Q: The target is a DinB-like domain-containing protein from Bacteroidota, possibly just one domain of it: MQNSINKIRQVRLFILRQLDGLSNEQLNRIPEGFNNNIIWNIAHLICAGQGLSYLRSGLPATVDQKYIVPFRTGTKPEGIIADAETDTIKELFINSIDDMERDYNNSIFQQQTYTPSEGIQKGYGITLSNIDDALDFLLYHEGLHSGQILALKRLVV

The starting binder is a nanobody: QVQLQESGGGLVQAGGSLRLSCVASGRTSSGDERVWFRQAPGKERKFVAAIDDAVTLYAESVKGRFTISRDNAKNTVHLQMNSLKPEDTAVYYCHSFIGYLQRHYWGKGTQVTVSS

Folding the sequences together gives this model.
Amino acid sequence: MQNSINKIRQVRLFILRQLDGLSNEQLNRIPEGFNNNIIWNIAHLICAGQGLSYLRSGLPATVDQKYIVPFRTGTKPEGIIADAETDTIKELFINSIDDMERDYNNSIFQQQTYTPSEGIQKGYGITLSNIDDALDFLLYHEGLHSGQILALKRLVV
Amino acid sequence: QVQLQESGGGLVQAGGSLRLSCVASGRTSSGDERVWFRQAPGKERKFVAAIDDAVTLYAESVKGRFTISRDNAKNTVHLQMNSLKPEDTAVYYCHSFIGYLQRHYWGKGTQVTVSS
């Protein structure tokens, strides 16, 4: 369990290193044949992390809803995200995992009733019954979007 | 196939209340996300509130005044709108995204007009 949160952090640090040298235009670019971009995928990981951990545990998110609502599953970029906001998203990418680790280690999630995602059950046949199940799934989800980010990077460099 | 039908719009004085409903027909799951958007004349469509099987989200402009809820027995999602203001005047649209199908469904909208 502690191992899953640390692995998620390391994957996010790896992702941030892949962004080194990319301009804000490259982060925002939607390559032909794609419906999203690198910065949307980063923000989507923040959104999914908050959703499957805090919100499904009946707890408030630790990031502003403006970094959740536009990046929910099924959304797409609807404009250019400015440099100041892409910088904030990169900071939240790590800070939100630090918050999650703190609250996990203080047993905040474990004291809550967890509500499984019906969407994940229908889509994957997987039932996430508690925070530990959610963290295991989130590690997979980080990998899924890391792959998408690497593919997008090849198309914008 | 999913069809979404909104109802409950109308004309109301500022400070009043309305309850919108979005009925799904042909639907396959109670856990599918349902979202209310609104669009004022000449403006972009804006997010209002979302619900899936357990999680609710609200735009900051409506937090504390609007409540989204689900009635699974009737395949209906409600938006209870209290303390209405003239700036809430818009066509309200119900939307659903079904992730495993990658499909978006929209209702035709219901007009809400709040007079001062």
């Amino acid at each position: 369990m502690q191992n899953s949160i640390n692995k998620i952090r390391q994957v996010r640090l790896f992702i941030l290193r892949q962004l080194d040298g990319l301009s804000n235009e490259q982060l925002n670019r939607i390559p032909e044949g794609f419906n999203n971009n690198i910065i949307w995928n980063i923000a989507h990981l923040i959104c999914a992390g908050q959703g499957l951990s805090y919100l499904r545990s009946g707890l408030p998110a630790t990031v502003d809803q403006k970094y959740i609502v536009p990046f929910r599953t099924g959304t797409k970029p609807e404009g250019i995200i400015a440099d100041a906001e892409t910088d904030t998203i990169k900071e939240l990418f790590i800070n939100s995992i630090d918050d999650m680790e703190r609250d996990y280690n203080n047993s905040i999630f474990q004291q809550q009733t967890y509500t499984p995602s019906e969407g994940i059950q229908k889509g994957y046949g997987i039932t996430l019954s508690n925070i530990d199940d959610a963290l295991d799934f989130l590690l997979y989800h980080e990998g899924l979007h890391s792959g998408q980010i690497l593919a997008l990077k090849r198309l914008v460099v | 196939q999913v069809q979404l039908q909104e109802s409950g719009g109308g004309l109301v004085q500022a400070g009043g209340s309305l309850r919108l409903s979005c009925v799904a027909s042909g639907r396959t799951s109670s856990g599918d996300e349902r979202v209310w958007f609104r669009q004022a004349p000449g403006k972009e469509r804006k997010f209002v509130a979302a619900i899936d099987d357990a999680v609710t989200l609200y735009a900051e402009s409506v937090k504390g005044r609007f409540t989204i809820s689900r009635d699974n027995a009737k395949n209906t999602v409600h938006l209870q709108m209290n303390s209405l203001k003239p700036e809430d005047t818009a066509v309200y649209y119900c939307h659903s995204f079904i992730g495993y199908l990658q499909r978006h469904y929209w209702g035709k909208g219901t007009q809400v007009t709040v007079s001062s």

Where does it sit?

A: On a patch of helices and loops. The binder's CDR1 meets target E118 and R72, CDR2 covers L55 and R56, and CDR3 reaches T73, G74 and K122. Numbering is sequential along each chain, with no antibody scheme. Structures and the effects of substitutions are all inferred by computation, not measured.

Q: In CDR3, F97 rests against target T73 and G74. Is the F97Y variant predicted to bind more strongly?

A: No, it appears comparable. Tyrosine touches the same residues, and its hydroxyl finds no partner. The starting sequence remains the working design.

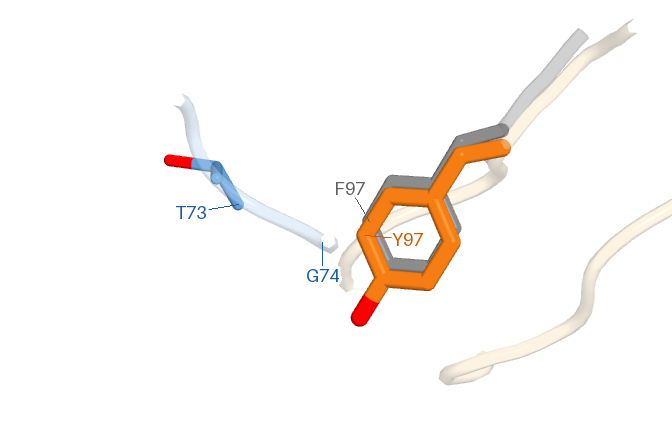
F97Y beside target T73 and G74, with the old side chain gray, the new one orange and target residues blue. Here and below, any dashes link polar atoms that lie close in one sampled model; the text counts only contacts that most of the models share.

Q: In CDR2, V55 lies against target L55 and R56. Does V55A enhance predicted affinity?

A: No, it is greatly diminished, and the complex can no longer be modelled reliably. Alanine is probably too small to cover the leucine and the arginine's hydrocarbon stem. Valine stays.

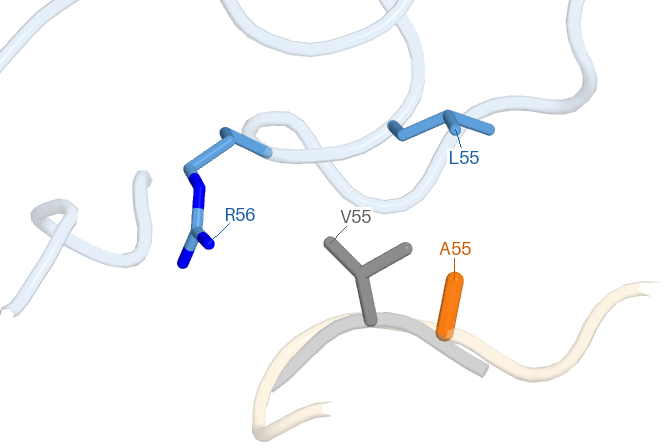
V55A beside target L55 and R56.

Q: Nearby, D52 forms a salt bridge with target R56. Does D52T strengthen or weaken the modelled complex?

A: It weakens it greatly, leaving the binder's placement uncertain. Threonine is neutral, so the lost charge pairing is the likely cause. Aspartate stays.

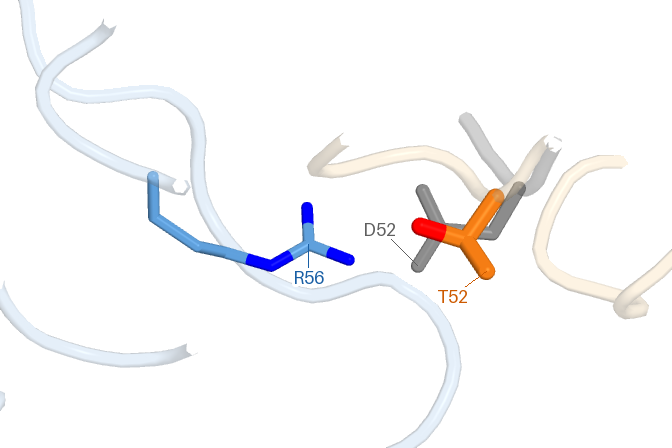
D52T, laid onto the earlier design's pose, beside target R56.

Q: G99 in CDR3 has no lasting contact with the target. Would G99W be expected to bind less well?

A: No, it is expected to bind better. Tryptophan settles against target T73, G123 and Y124, its broad ring apparently covering surface that glycine leaves bare. G99W joins the working design.

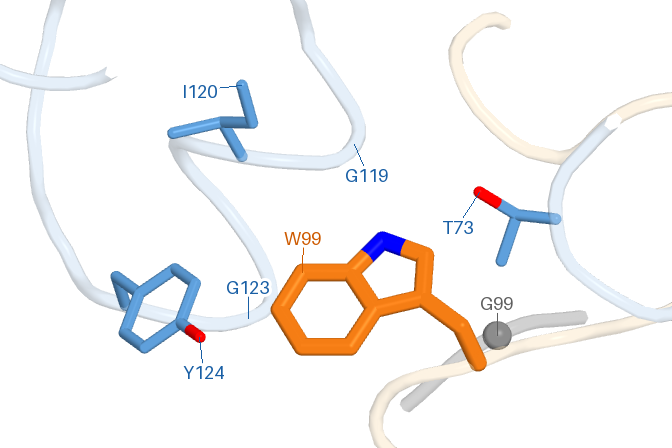
G99W among target T73, G119, I120, G123 and Y124.

Q: S30 in CDR1 hydrogen-bonds to target E118. Does S30R tend to improve or spoil predicted binding?

A: It tends to improve it, and is carried forward. Arginine only grazes E118, and the binder's D53 stops packing against that residue. A positive charge may suit the glutamate, but these contacts hardly explain the gain.

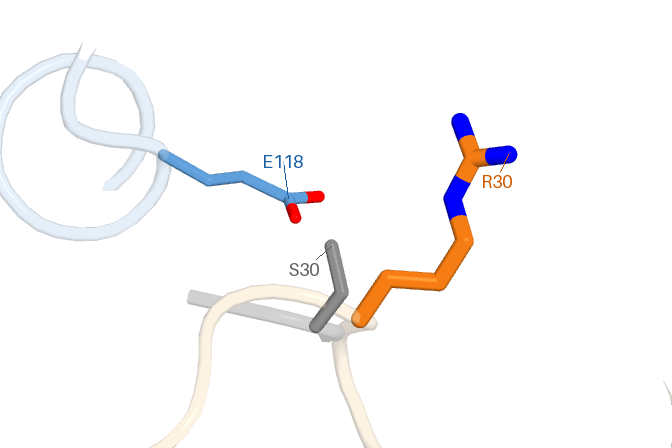
S30R beside target E118.

Q: F97 still rests on target T73 and G74. With W99 and R30 present, is F97Y predicted to bind more strongly?

A: Yes, it appears to, and it enters the working design. Its own contacts are unchanged, but W99 gains a hydrogen bond to the backbone of target G119. Tyrosine may help seat the tryptophan, which would explain why it makes no difference alongside G99.

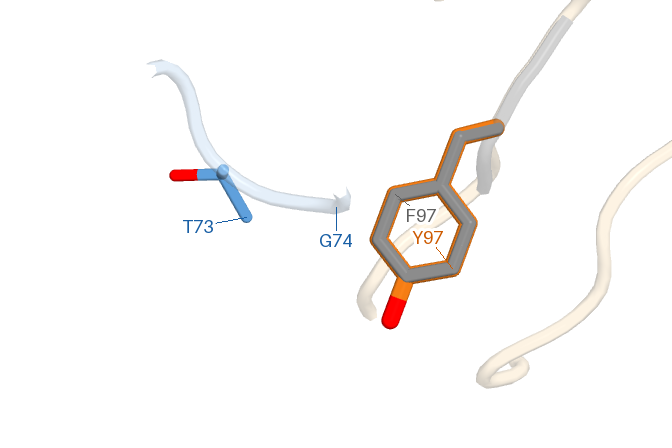
F97Y beside target T73 and G74.

Q: L57 in CDR2 lies against target I68, V69 and R72. Does L57I enhance predicted affinity?

A: No, it is sharply diminished, so leucine stays. Isoleucine touches target Q65 instead. Although D53 regains its packing on E118, the hydrogen bonds from S29 to E118 and W99 to G119 disappear, as does A54's contact with R56. Branching nearer the backbone may shift how the binder sits.

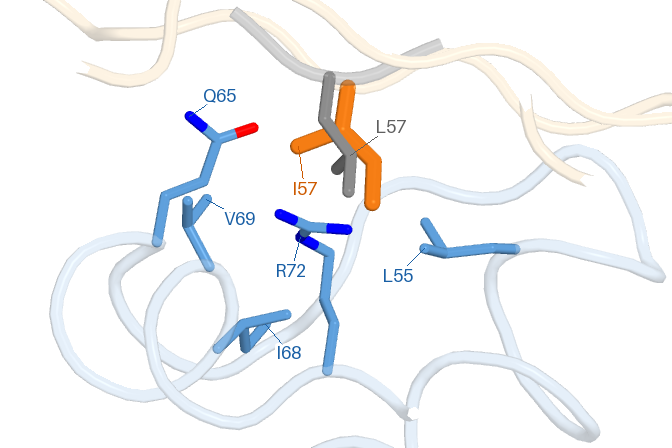
L57I near target L55, Q65, I68, V69 and R72.

Q: Q102 in CDR3 makes no consistent target contact. Does Q102F strengthen or weaken the modelled complex?

A: It weakens it and is dropped. Phenylalanine finds no partner either, while the W99 bond to target G119 and the A54 contact with R56 are lost. The effect seems indirect, perhaps through loop shape.

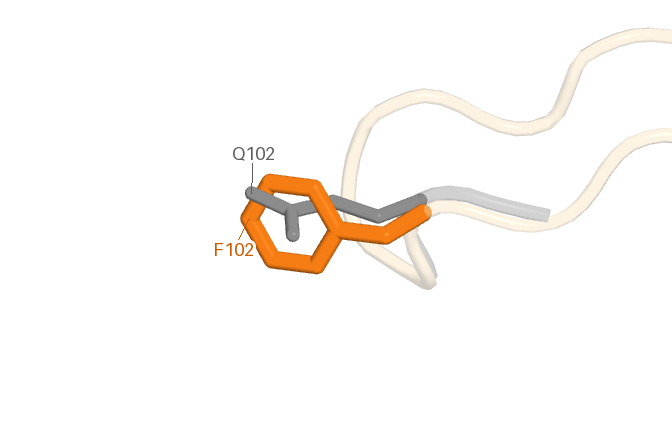
Q102F, with no target residue close enough to be drawn.

Q: S29 in CDR1 hydrogen-bonds to target E118. Would S29E be expected to bind less well?

A: No, comparable binding is expected. Glutamate packs against target K122 and forms a salt bridge with it, but also sits near the negative E118. Attraction and repulsion plausibly cancel, and serine stays.

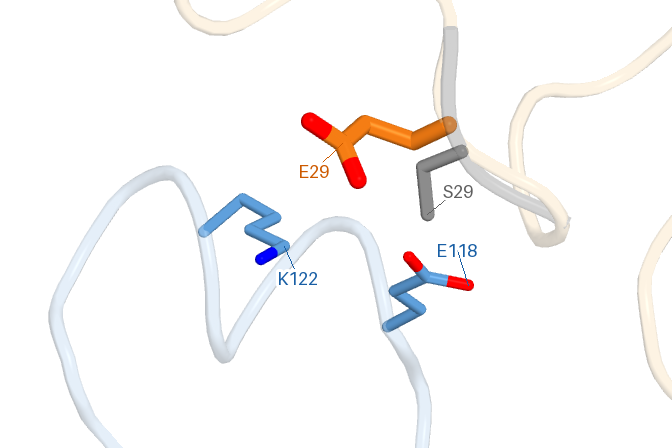
S29E beside target E118 and K122.

Q: In the working design, R30 now shows a salt bridge with target E118, L57 touches I68, V69 and R72, and R103 has no regular contact. Do R30S, L57I and R103E together improve or spoil predicted binding?

A: They spoil it badly, and the variant is set aside. S30 hydrogen-bonds to E118, I57 retains only R72, and E103 finds no partner. S29 again loses its bond to E118, and A54 its contact with R56. L57I is the natural suspect, given its effect alone, but the three cannot be separated here.

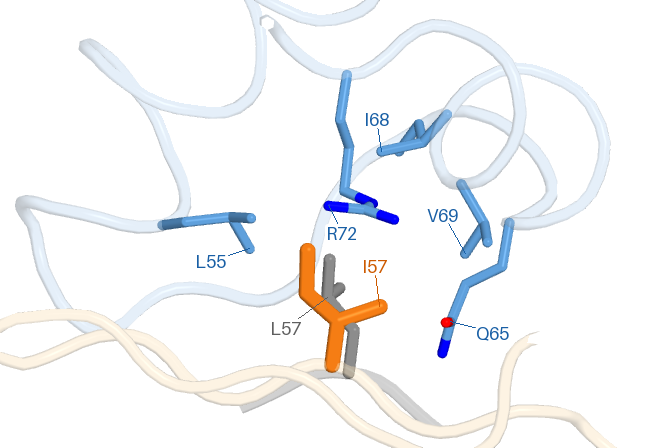
L57I near target L55, Q65, I68, V69 and R72.

Q: The binder's V35 just brushes target R72. Is V35L predicted to bind more strongly?

A: No, it is predicted to bind far more weakly and is not kept. Leucine also only brushes R72, while W99 loses its bond to G119 and A54 its contact with R56. The extra bulk may disturb the binder's own packing.

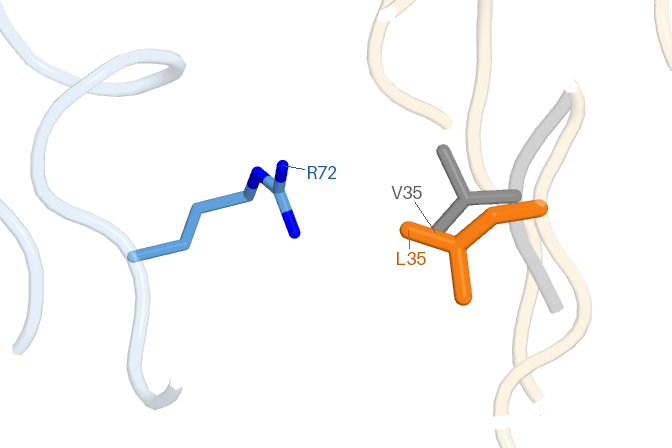
V35L near target R72.

Q: Isoleucine shares valine's branching. Does V35I, at that same light contact with R72, enhance predicted affinity?

A: No, it too is greatly diminished. The touch on R72 stays faint, and the same two contacts vanish. Both replacements add one carbon, suggesting there is little room beyond valine, which stays.

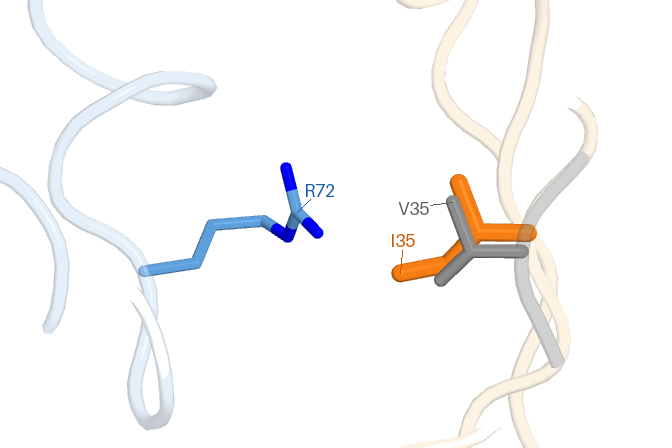
V35I near target R72.

Q: R30 pairs with target E118, A54 touches R56 and T115, and L101 has no stable contact. Do R30S, A54G and L101R together strengthen or weaken the modelled complex?

A: They strengthen it, and all three enter the working design. S30 hydrogen-bonds to E118, while neither G54 nor R101 holds a target contact. D53 gains packing on R56 and S117, V55 gains it on R56, and L57 eases away from I68 and V69. Glycine may let CDR2 settle closer around R56, but no single substitution can be credited.

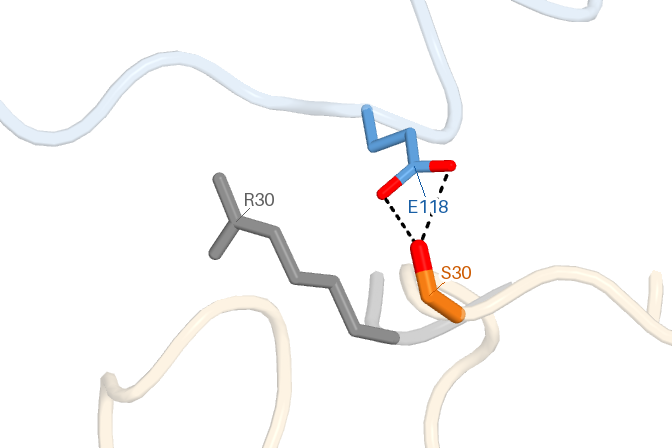
R30S beside target E118.

Q: W99 touches target T73, G119, G123 and Y124, and hydrogen-bonds to the G119 backbone. Would W99L be expected to bind less well?

A: Yes, much weaker binding is predicted. Leucine reaches only G119, and neighbouring Y100 loses its contact with G123. Hydrophobicity alone seems insufficient, since leucine lacks both the wide ring and its hydrogen-bond donor. Tryptophan stays.

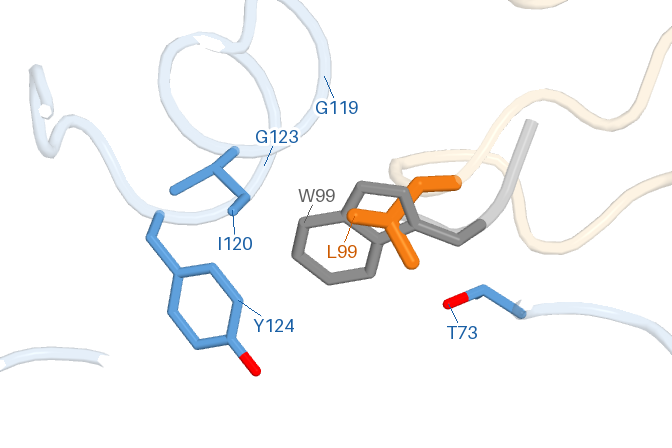
W99L among target T73, G119, I120, G123 and Y124.

Q: Y100 lies against target K122 and G123. Does Y100M tend to improve or spoil predicted binding?

A: It tends to spoil it, so tyrosine stays. Methionine keeps G123 but loses K122, and W99 gives up its T73 contact and its bond to G119. The aromatic ring probably lies better along the lysine and helps brace the tryptophan.

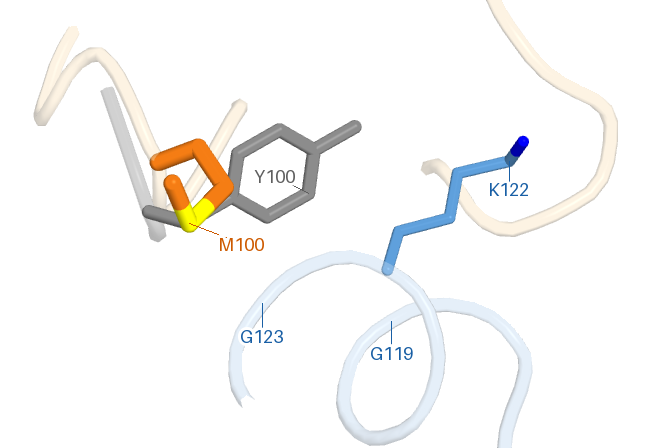
Y100M near target G119, K122 and G123.

Q: G31 hydrogen-bonds through its backbone to target E118, L57 now only skims L55, I68, V69 and R72, and Y100 rests on K122 and G123. Is a variant with G31R, L57S and Y100P predicted to bind more strongly?

A: No, it is predicted to bind far more weakly, with no dependable placement, and is dropped. Arginine could crowd CDR1, serine removes hydrophobic bulk, and proline removes the aromatic ring while constraining CDR3. Any of these could be responsible.

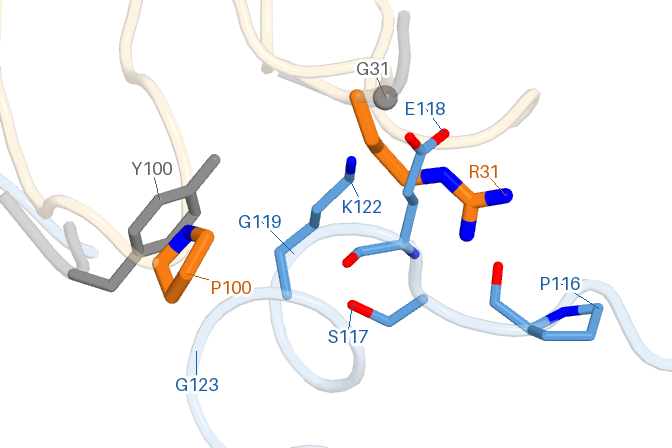
Y100P and G31R, laid onto the earlier design's pose, near target P116, S117, E118, G119, K122 and G123.

Q: Which design comes out best overall?

A: The one carrying A54G, F97Y, G99W and L101R, with position 30 back to serine. It is predicted to bind far better than the start, through a confidently modelled interface. Its sequence is: QVQLQESGGGLVQAGGSLRLSCVASGRTSSGDERVWFRQAPGKERKFVAAIDDGVTLYAESVKGRFTISRDNAKNTVHLQMNSLKPEDTAVYYCHSYIWYRQRHYWGKGTQVTVSS

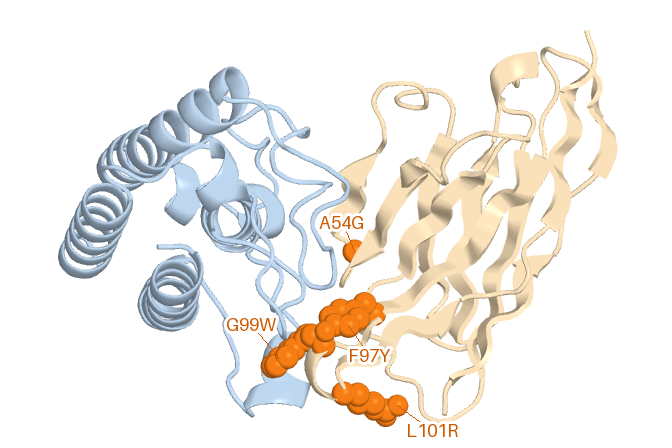
The whole final complex, with the target pale blue, the binder pale orange and side chains that differ from the start as orange spheres.

Q: What does this target want from a binder?

A: Around target L55 and R56, the predictions favor an acidic D52, joined in its salt bridging by D53, and a hydrophobic V55 larger than alanine. Across target T73, G74 and the helix from G119 to Y124, they favor aromatics in CDR3: W99 for its breadth and backbone hydrogen bond, Y97 once that tryptophan is present, and Y100 against K122.

Target E118 takes hydrogen bonds from the binder's S29, S30 and G31 backbone, though arginine also serves at 30. The binder's E33 pairs with target R72, F47 packs against V69 and R72, Y58 bonds to Q65, and H104 bonds to G74, but none of these four is varied. G54 and R101 are supported only as part of a group.

The predictions argue against removing the charge at 52, shrinking 55, or replacing the rings at 99 and 100 with aliphatic side chains. They also disfavor isoleucine at 57, enlarging V35, and phenylalanine at 102. Those at 35 and 102 hardly meet the target, if at all, yet appear to influence the residues that do.